Editing a minibinder against adenine phosphoribosyltransferase

The target was adenine phosphoribosyltransferase, represented by this sequence: MLYPEGSNVLIVDDILATGGTAKSAAKLVERIGGRVVGFVFLASLEFLNGRKEIANYPHHALLTYD

The binder started from this sequence: LSEEDKELLGSAPFIIYVEPDGVEIPERPGAPASERLKRLKALRRALRSSLEWIESLPRKSRRAMEAYSAIERALEAAEELIEEEEAQ

Predicted structure:
Amino acid sequence: MLYPEGSNVLIVDDILATGGTAKSAAKLVERIGGRVVGFVFLASLEFLNGRKEIANYPHHALLTYD
Amino acid sequence: LSEEDKELLGSAPFIIYVEPDGVEIPERPGAPASERLKRLKALRRALRSSLEWIESLPRKSRRAMEAYSAIERALEAAEELIEEEEAQ
Repeated sequence: MLYPEGSNVLIVDDILATGGTAKSAAKLVERIGGRVVGFVFLASLEFLNGRKEIANYPHHALLTYD
Repeated sequence: LSEEDKELLGSAPFIIYVEPDGVEIPERPGAPASERLKRLKALRRALRSSLEWIESLPRKSRRAMEAYSAIERALEAAEELIEEEEAQ
């Protein structure tokens, strides 16, 4: 893990499901002084509405599943 | 950092872009080269898709433009690593 203090951070993950892990990662980055510029995912399970948990950040998924 | 925080950051398959010193794309220790290349190519696809998505927005907020710049830098780093892996 790098030292994100004072850094712009892009969070990338395989799947956006409920959004809980993504939200926790963003909070942790911000606690240690980093700035979350956005999220990128390979896929999103839209029926779980995880986008709601990270709505305040730019975010995108390559693939979506309903 | 609590031990719980360290475990979250170490256990998640996150790729974290760090400025101002450049972009770092974390590696999994011990992963075979073919798995690393597949992951980098998947990342490249997702980053390219993200740039296209931002370009398509009717309005580009300051946050969207900051994300665009970070994604561009992450894409450059991913492409460089892909070239390195393919050259081996």

Every structure here was predicted and every binding outcome inferred from those predictions, with nothing measured.

We began with Tyr17Phe + Glu52Arg, which underperformed the starting design in silico. In the binder's first strand, Tyr17 had only grazed target Asn8 and Val9, whereas phenylalanine, lacking the hydroxyl, settled against Val9. Position 52, in the second helix, made no lasting contact with either charge. The binder also shifted, and its Ala67 left target Pro58, which may have offset the new packing. The starting sequence remained the working design.

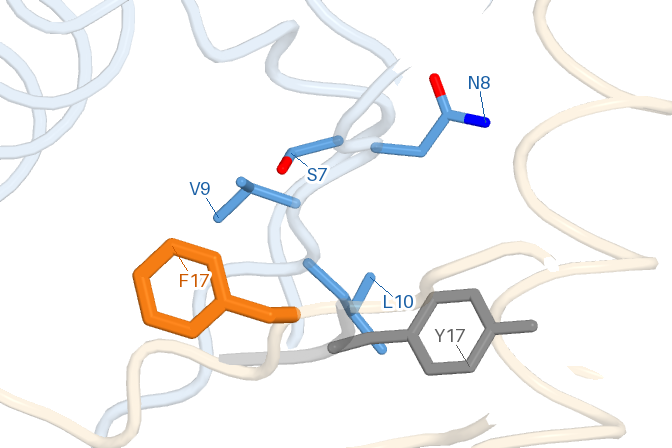
Tyr17Phe is shown near target Asn8 and Val9, with the old side chain gray, the new one orange and target residues blue. Each close-up shows one of several predicted models, with close polar atoms joined by dashes; the text counts only contacts that most of the models share.

Round two tried Leu1Phe + Ile16Tyr + Tyr17Leu, and the complex was predicted to be greatly destabilized. Binder Leu1 had had no steady partner, while Ile16 and Tyr17 had lightly touched the target strand from Asn8 to Leu10. The edited binder could not be placed reliably, so there were no trustworthy new contacts to explain the loss.

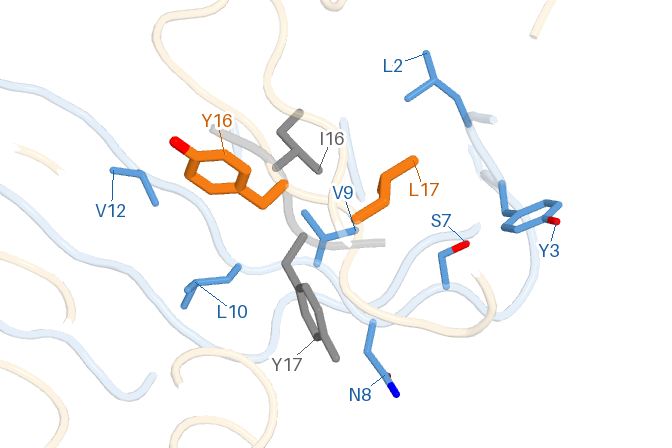
Ile16Tyr and Tyr17Leu appear with target Asn8, Val9, Leu10 and their neighbors.

Next came Val23Thr alone, which underperformed in silico. This put a hydroxyl in place of a methyl group in the binder's second strand. Neither side chain held on to the target, so the contacts offered no explanation, though an effect on the binder's own fold was possible.

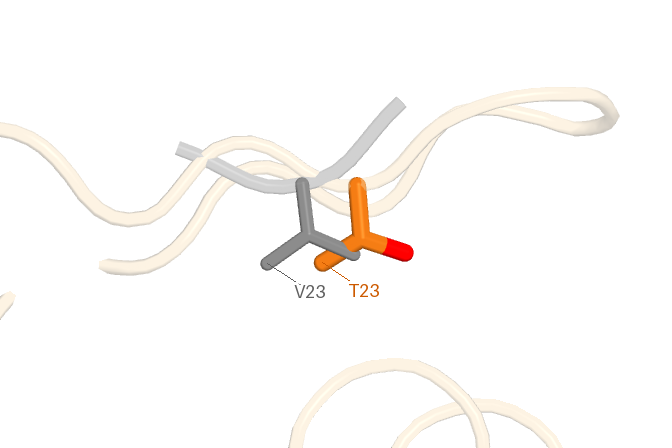
Val23Thr is shown with no target residue close enough to draw.

In round four, Val18Ile + Arg63Gln was predicted to destabilize the complex. Binder Ile18 turned a faint contact with target Asn8 into packing and a backbone hydrogen bond. In the third helix, however, Arg63 had hydrogen-bonded to the backbone of target Asn56 and lain against Tyr57 and Pro58, and the shorter glutamine kept only Pro58. Contacts with target Val40, Leu42 and Leu62 were lost elsewhere too, so the losses plausibly outweighed the gains along the strand.

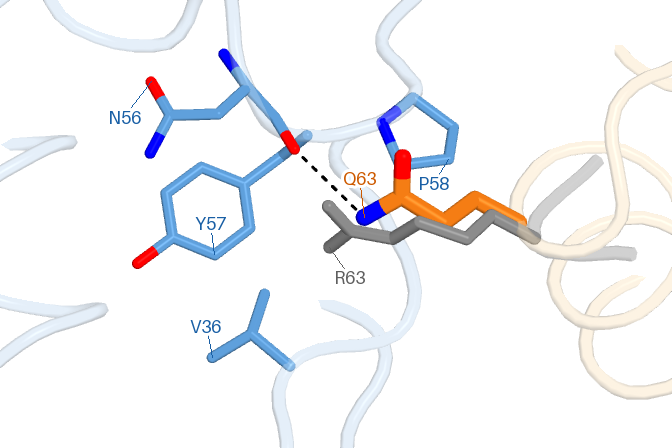
Arg63Gln is drawn beside target Asn56, Tyr57 and Pro58.

Val18Leu + Glu24Met followed, and it underperformed the working design in silico. Like isoleucine, binder Leu18 packed against target Asn8 and bonded to its backbone. In the second strand, Met24 rested on target Met1, where glutamate had skimmed Leu2. Meanwhile the binder's helices gave up contacts with target Val40, Leu42 and His59, again suggesting a trade between strand and helix contacts.

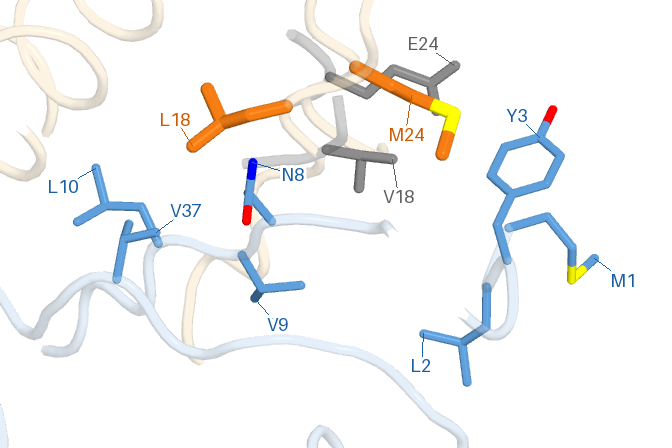
Val18Leu and Glu24Met are shown with target residues including Met1, Leu2 and Asn8.

Round six made one edit, Leu9Phe, which was predicted to destabilize the complex. The leucine, in the binder's first helix, had had no consistent contact, and the larger ring reached target Asp14 and Leu42. Binder Leu8 also met Leu42, while binder Ala42 lost it. A nonpolar ring may have been a poor neighbor for the charged aspartate, but the contacts did not settle the cause.

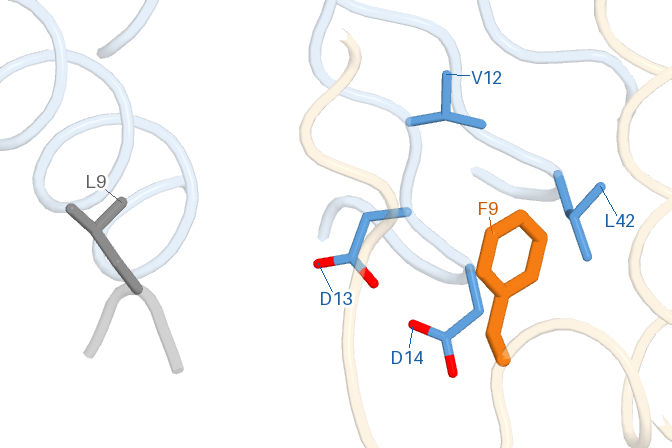
Leu9Phe appears near target Asp14 and Leu42, with the old binder laid onto the new pose.

With Asp5Ser + Tyr17Phe, the binder underperformed in silico. Position 5, in the first helix, engaged the target neither before nor after. Binder Phe17 again firmed up the contact with target Val9, while binder Arg45 came away from target Leu62. Because the phenylalanine once more had a companion edit, its own effect remained unknown.

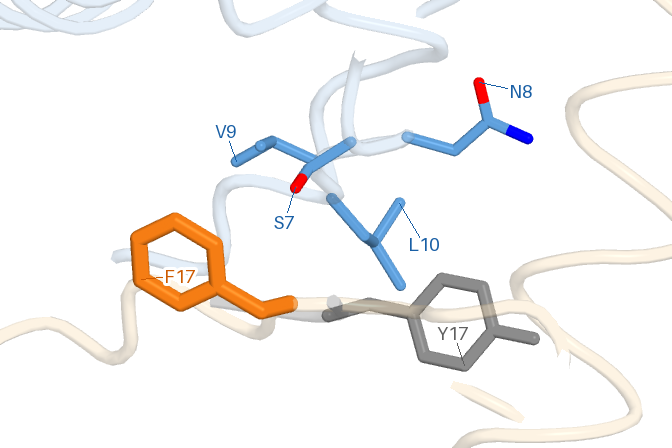
Tyr17Phe is drawn alongside target Ser7 through Leu10.

Round eight combined Ile16Leu + Tyr17Ile + Ser50Arg and underperformed by a wide margin in silico. The two strand positions had made glancing contacts, and Ser50, in the binder's second helix, had sat against target His60. No dependable binding arrangement emerged afterward. Arginine may have been too bulky there, although round two had also changed positions 16 and 17 together with a similar result.

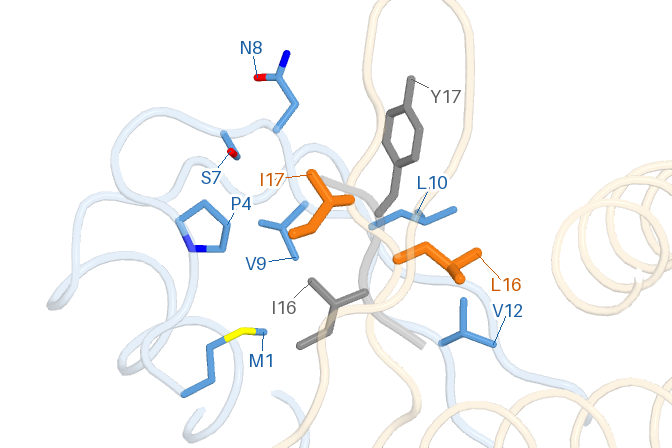
Ile16Leu and Tyr17Ile are shown with target residues including Asn8, Val9 and Leu10.

Then Glu24Ser + Ala42Tyr left the predicted stability essentially unchanged. Binder Ser24 dropped a marginal contact with target Leu2, and Tyr42, in the second helix, only brushed target Leu42, against which alanine had packed. Target Asp14 gained packing from binder Leu9 and a salt bridge from binder Arg28, perhaps in compensation. These edits were not kept.

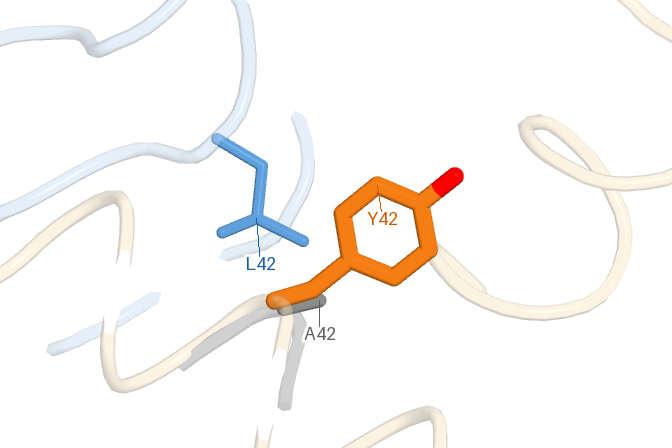
The binder's Ala42Tyr edit appears beside target Leu42.

In round ten, Leu47Tyr + Glu66Tyr was predicted to destabilize the complex severely. Leu47, in the binder's second helix, had made a hydrophobic contact with target Val40, and Glu66, in the third, a salt bridge with target Arg35. The new binder's placement was too uncertain to read. Crowding at one site or lost charge at the other could have been responsible. The working design was still the starting sequence.

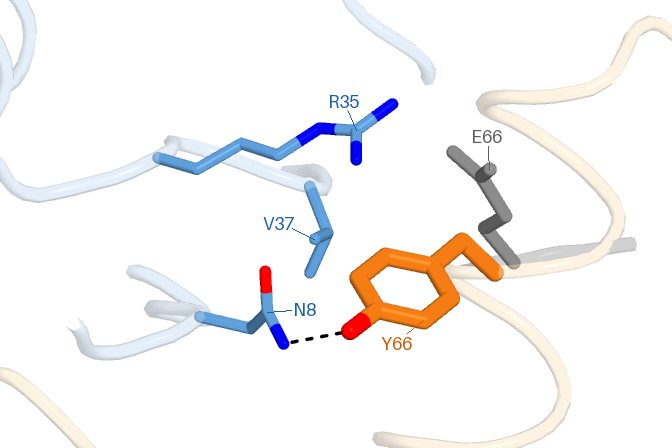
Glu66Tyr is shown with target Asn8, Arg35 and Val37.

Round eleven brought Ala12Leu + Ile15Met + Glu19Arg, which outperformed in silico and became the working design. Binder loop position 12 showed no steady contact on either side of this comparison. In the first strand, Ile15 had just reached target Leu10 and Ile11, whereas the flexible methionine packed against Val9 and Val29. Binder Glu19 had hovered by target Gly6, Ser7 and Asn8, and arginine both leaned on Ser7 and hydrogen-bonded to it. Binder Tyr17 gained target Val9, though binder Ile71 lost Val40. Longer side chains probably helped the strand engage, but no single edit could take the credit.

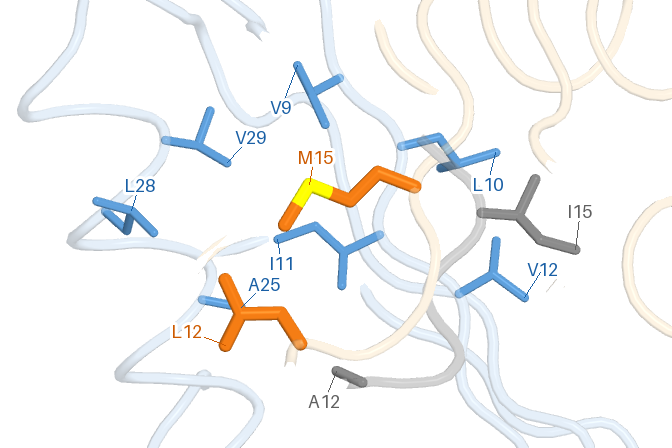
Ile15Met and Ala12Leu are drawn with target residues including Val9, Ile11 and Val29.

On that background, Ala64His was predicted to stabilize the complex, and it was carried forward. Alanine, in the binder's third helix, had scarcely reached target Pro58, while histidine packed against it. Here the gain belonged to one edit. Aromatic rings often sit favorably against proline, and that pairing was the likely reason.

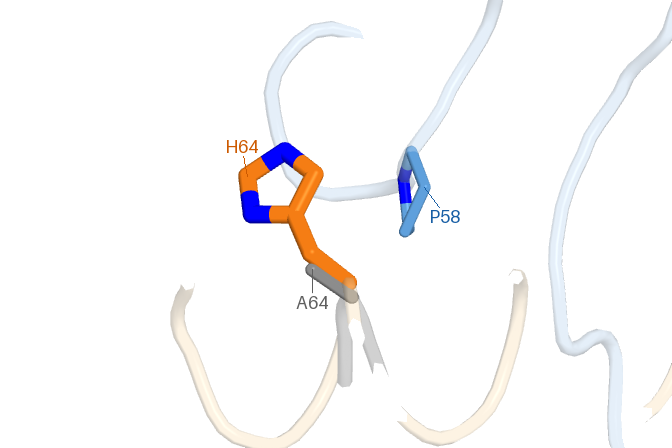
Ala64His is shown next to target Pro58.

Val18Phe + Arg63Ile + Ala70Asn came next and greatly underperformed the working design in silico. Binder Val18 by now had a backbone hydrogen bond to target Asn8, which phenylalanine kept while adding packing against Asn8 and Leu10. But binder Ile63 lost arginine's hold on target Asn56 and Tyr57 and only grazed Pro58. Further along that helix, Asn70 lost alanine's light touch on target Val37, and binder Trp53 left target Pro58 and His59. As in round four, loosening this patch may have cost more than the strand gained.

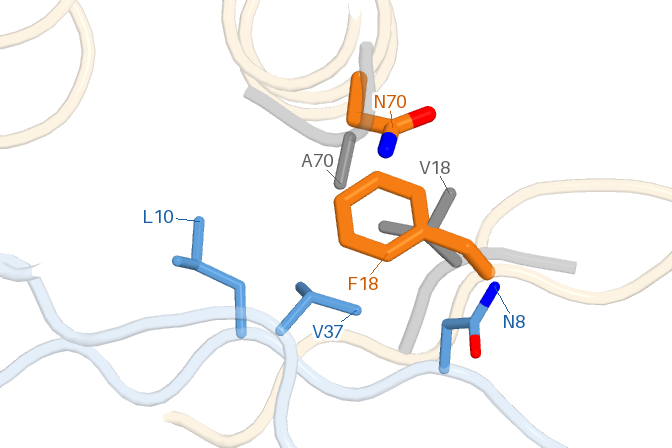
Val18Phe and Ala70Asn appear with target Asn8, Leu10 and Val37.

Round fourteen, Phe14Trp + Met15Ile + Arg45Glu, roughly tied with the working design in silico and was not retained. In the binder's first strand, Trp14 preserved the backbone hydrogen bond to target Val12 and added packing there. Position 15 exchanged target Val9 and Val29 for Tyr3, and Glu45, in the second helix, kept only a trace of arginine's contact with target Leu62. Gains and losses apparently balanced.

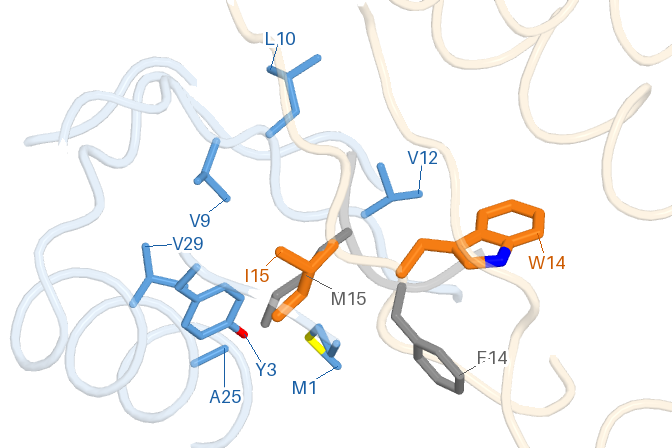
Met15Ile and Phe14Trp are shown with target residues including Tyr3, Val9, Val12 and Val29.

For Leu1Ile + Ala67Gln + Ile71Met, the prediction was a less stable complex. Binder positions 1 and 71 kept their respective partners, target Tyr65 and Leu10. In the third helix, Gln67 retained target Pro58, reached Gly38 and hydrogen-bonded to the backbone of Phe39. Yet despite further new bonds to target Asp14, binder Ser49 lost its backbone hydrogen bond to target His60, and binder Met15 and Ile16 lost target Val9 and Val12. The added polar contacts seemingly did not repay those losses.

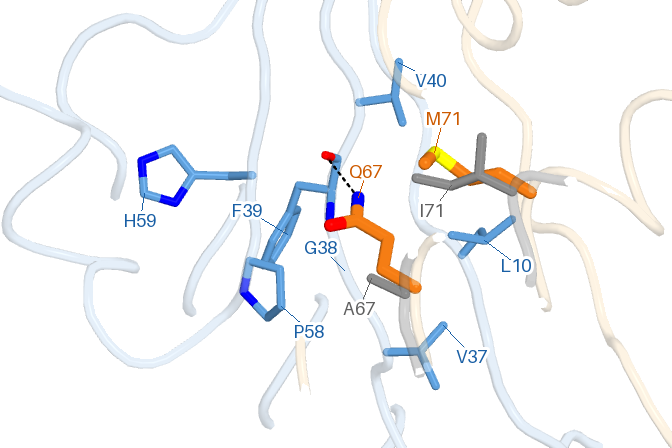
Ala67Gln and Ile71Met are drawn near target Leu10, Gly38, Phe39 and Pro58.

Round sixteen tested Leu12Phe + Leu43Val + Ala74Asn, which was predicted to destabilize the complex sharply. In the working design, binder Leu12 now lay against target Val12 and Leu42, and phenylalanine held neither. Shortening Leu43 in the second helix traded packing on target Val12 for a faint touch on Leu42, while position 74, in the third, remained marginal to target Leu10. Binder Phe14 lost its backbone bond to target Val12, and binder Met15 lost Val9 and Val29. Disturbing the hydrophobic cluster around Val12 may have loosened the strand pairing.

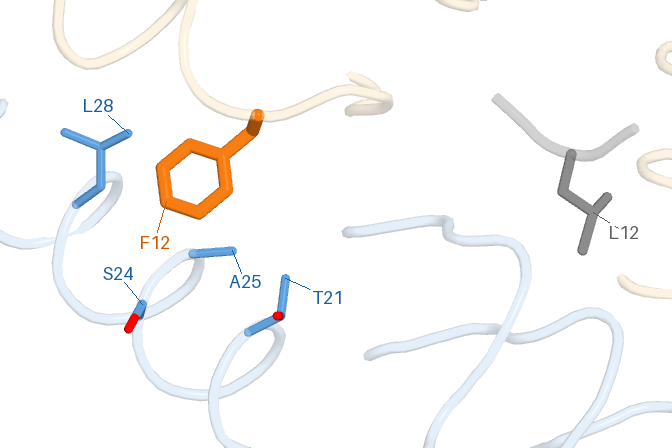
Leu12Phe appears with target Thr21, Ser24, Ala25 and Leu28, with the old binder laid onto the new pose.

In round seventeen, Tyr17Phe + Pro26Lys outperformed the working design in silico and was kept. Binder Tyr17 had packed against target Pro4 and Val9, and phenylalanine added Leu2 and Ser7. In the second strand, Lys26 also reached target Leu2, where proline had had no regular partner. Binder Met15 lost target Val9 and Val29, but binder Leu1 gained target Ile32, and binder Asp5 met target Leu28 and formed a salt bridge with Arg31. Since Tyr17Phe had appeared in two losing rounds, the benefit may have come from Lys26, or from the ring in its changed surroundings.

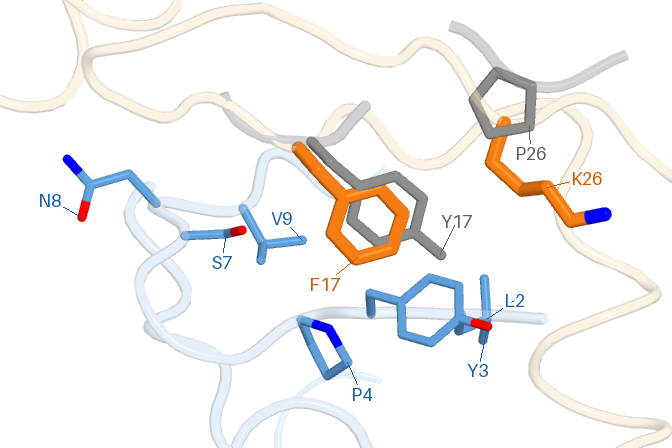
Tyr17Phe and Pro26Lys are shown with target residues including Leu2, Pro4, Ser7 and Val9.

The best design overall carried Ala12Leu + Ile15Met + Tyr17Phe + Glu19Arg + Pro26Lys + Ala64His. It far outperformed the start in silico, and its interface was predicted with confidence.

Its sequence was: LSEEDKELLGSLPFMIFVRPDGVEIKERPGAPASERLKRLKALRRALRSSLEWIESLPRKSRRHMEAYSAIERALEAAEELIEEEEAQ

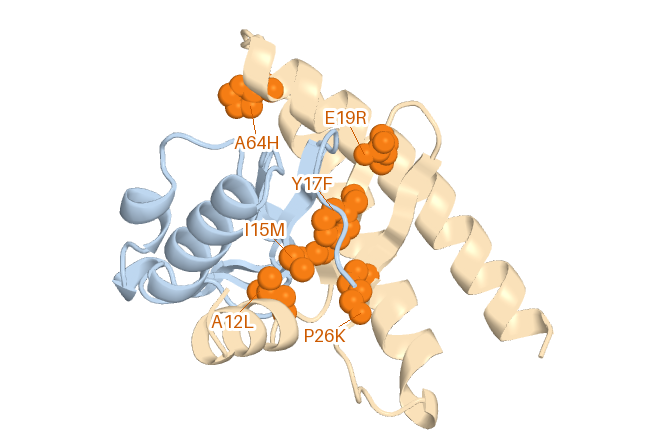
The whole final complex is shown with the target pale blue, the binder pale orange and side chains that differ from the start as orange spheres.

So what did this target want from a binder? The predictions favored a paired strand, with binder Phe14, Ile16 and Val18 making backbone hydrogen bonds to target Val12, Leu10 and Asn8. Nonpolar side chains surrounded it: binder Pro13, Phe14, Ile16 and Leu43 covered target Val12, Leu12 met target Ile11, and Ala70 and Ile71 met target Leu10. Near the target's opening loop, the favored combination was an aromatic ring at binder position 17 and long side chains at 19 and 26, with Arg19 donating a hydrogen bond, in the final model to the backbone of target Glu5.

Around that strand, the predictions favored a ring at binder position 64 against target Pro58, the only gain traced to a single edit. Nearby they favored arginine's reach at 63, the broad ring of binder Trp53 across target Pro58, His59 and His60, and small serines at 49 and 50 beside His60. Acidic side chains at binder positions 5 and 66 paired with target Arg31 and Arg35, and leucines at 1, 8 and 9 lined the target helix from Ser24 to Ile32.

The predictions disfavored phenylalanine at binder position 9 and threonine at 23, each tested alone. With less certainty about individual blame, they also disfavored sets of edits that replaced binder Arg63, changed 16 and 17 together, put tyrosines at 47 and 66, or enlarged Leu12 while shortening Leu43. Above all, they favored adding contacts while preserving both the strand pairing and the hold on target Asn56 through His60.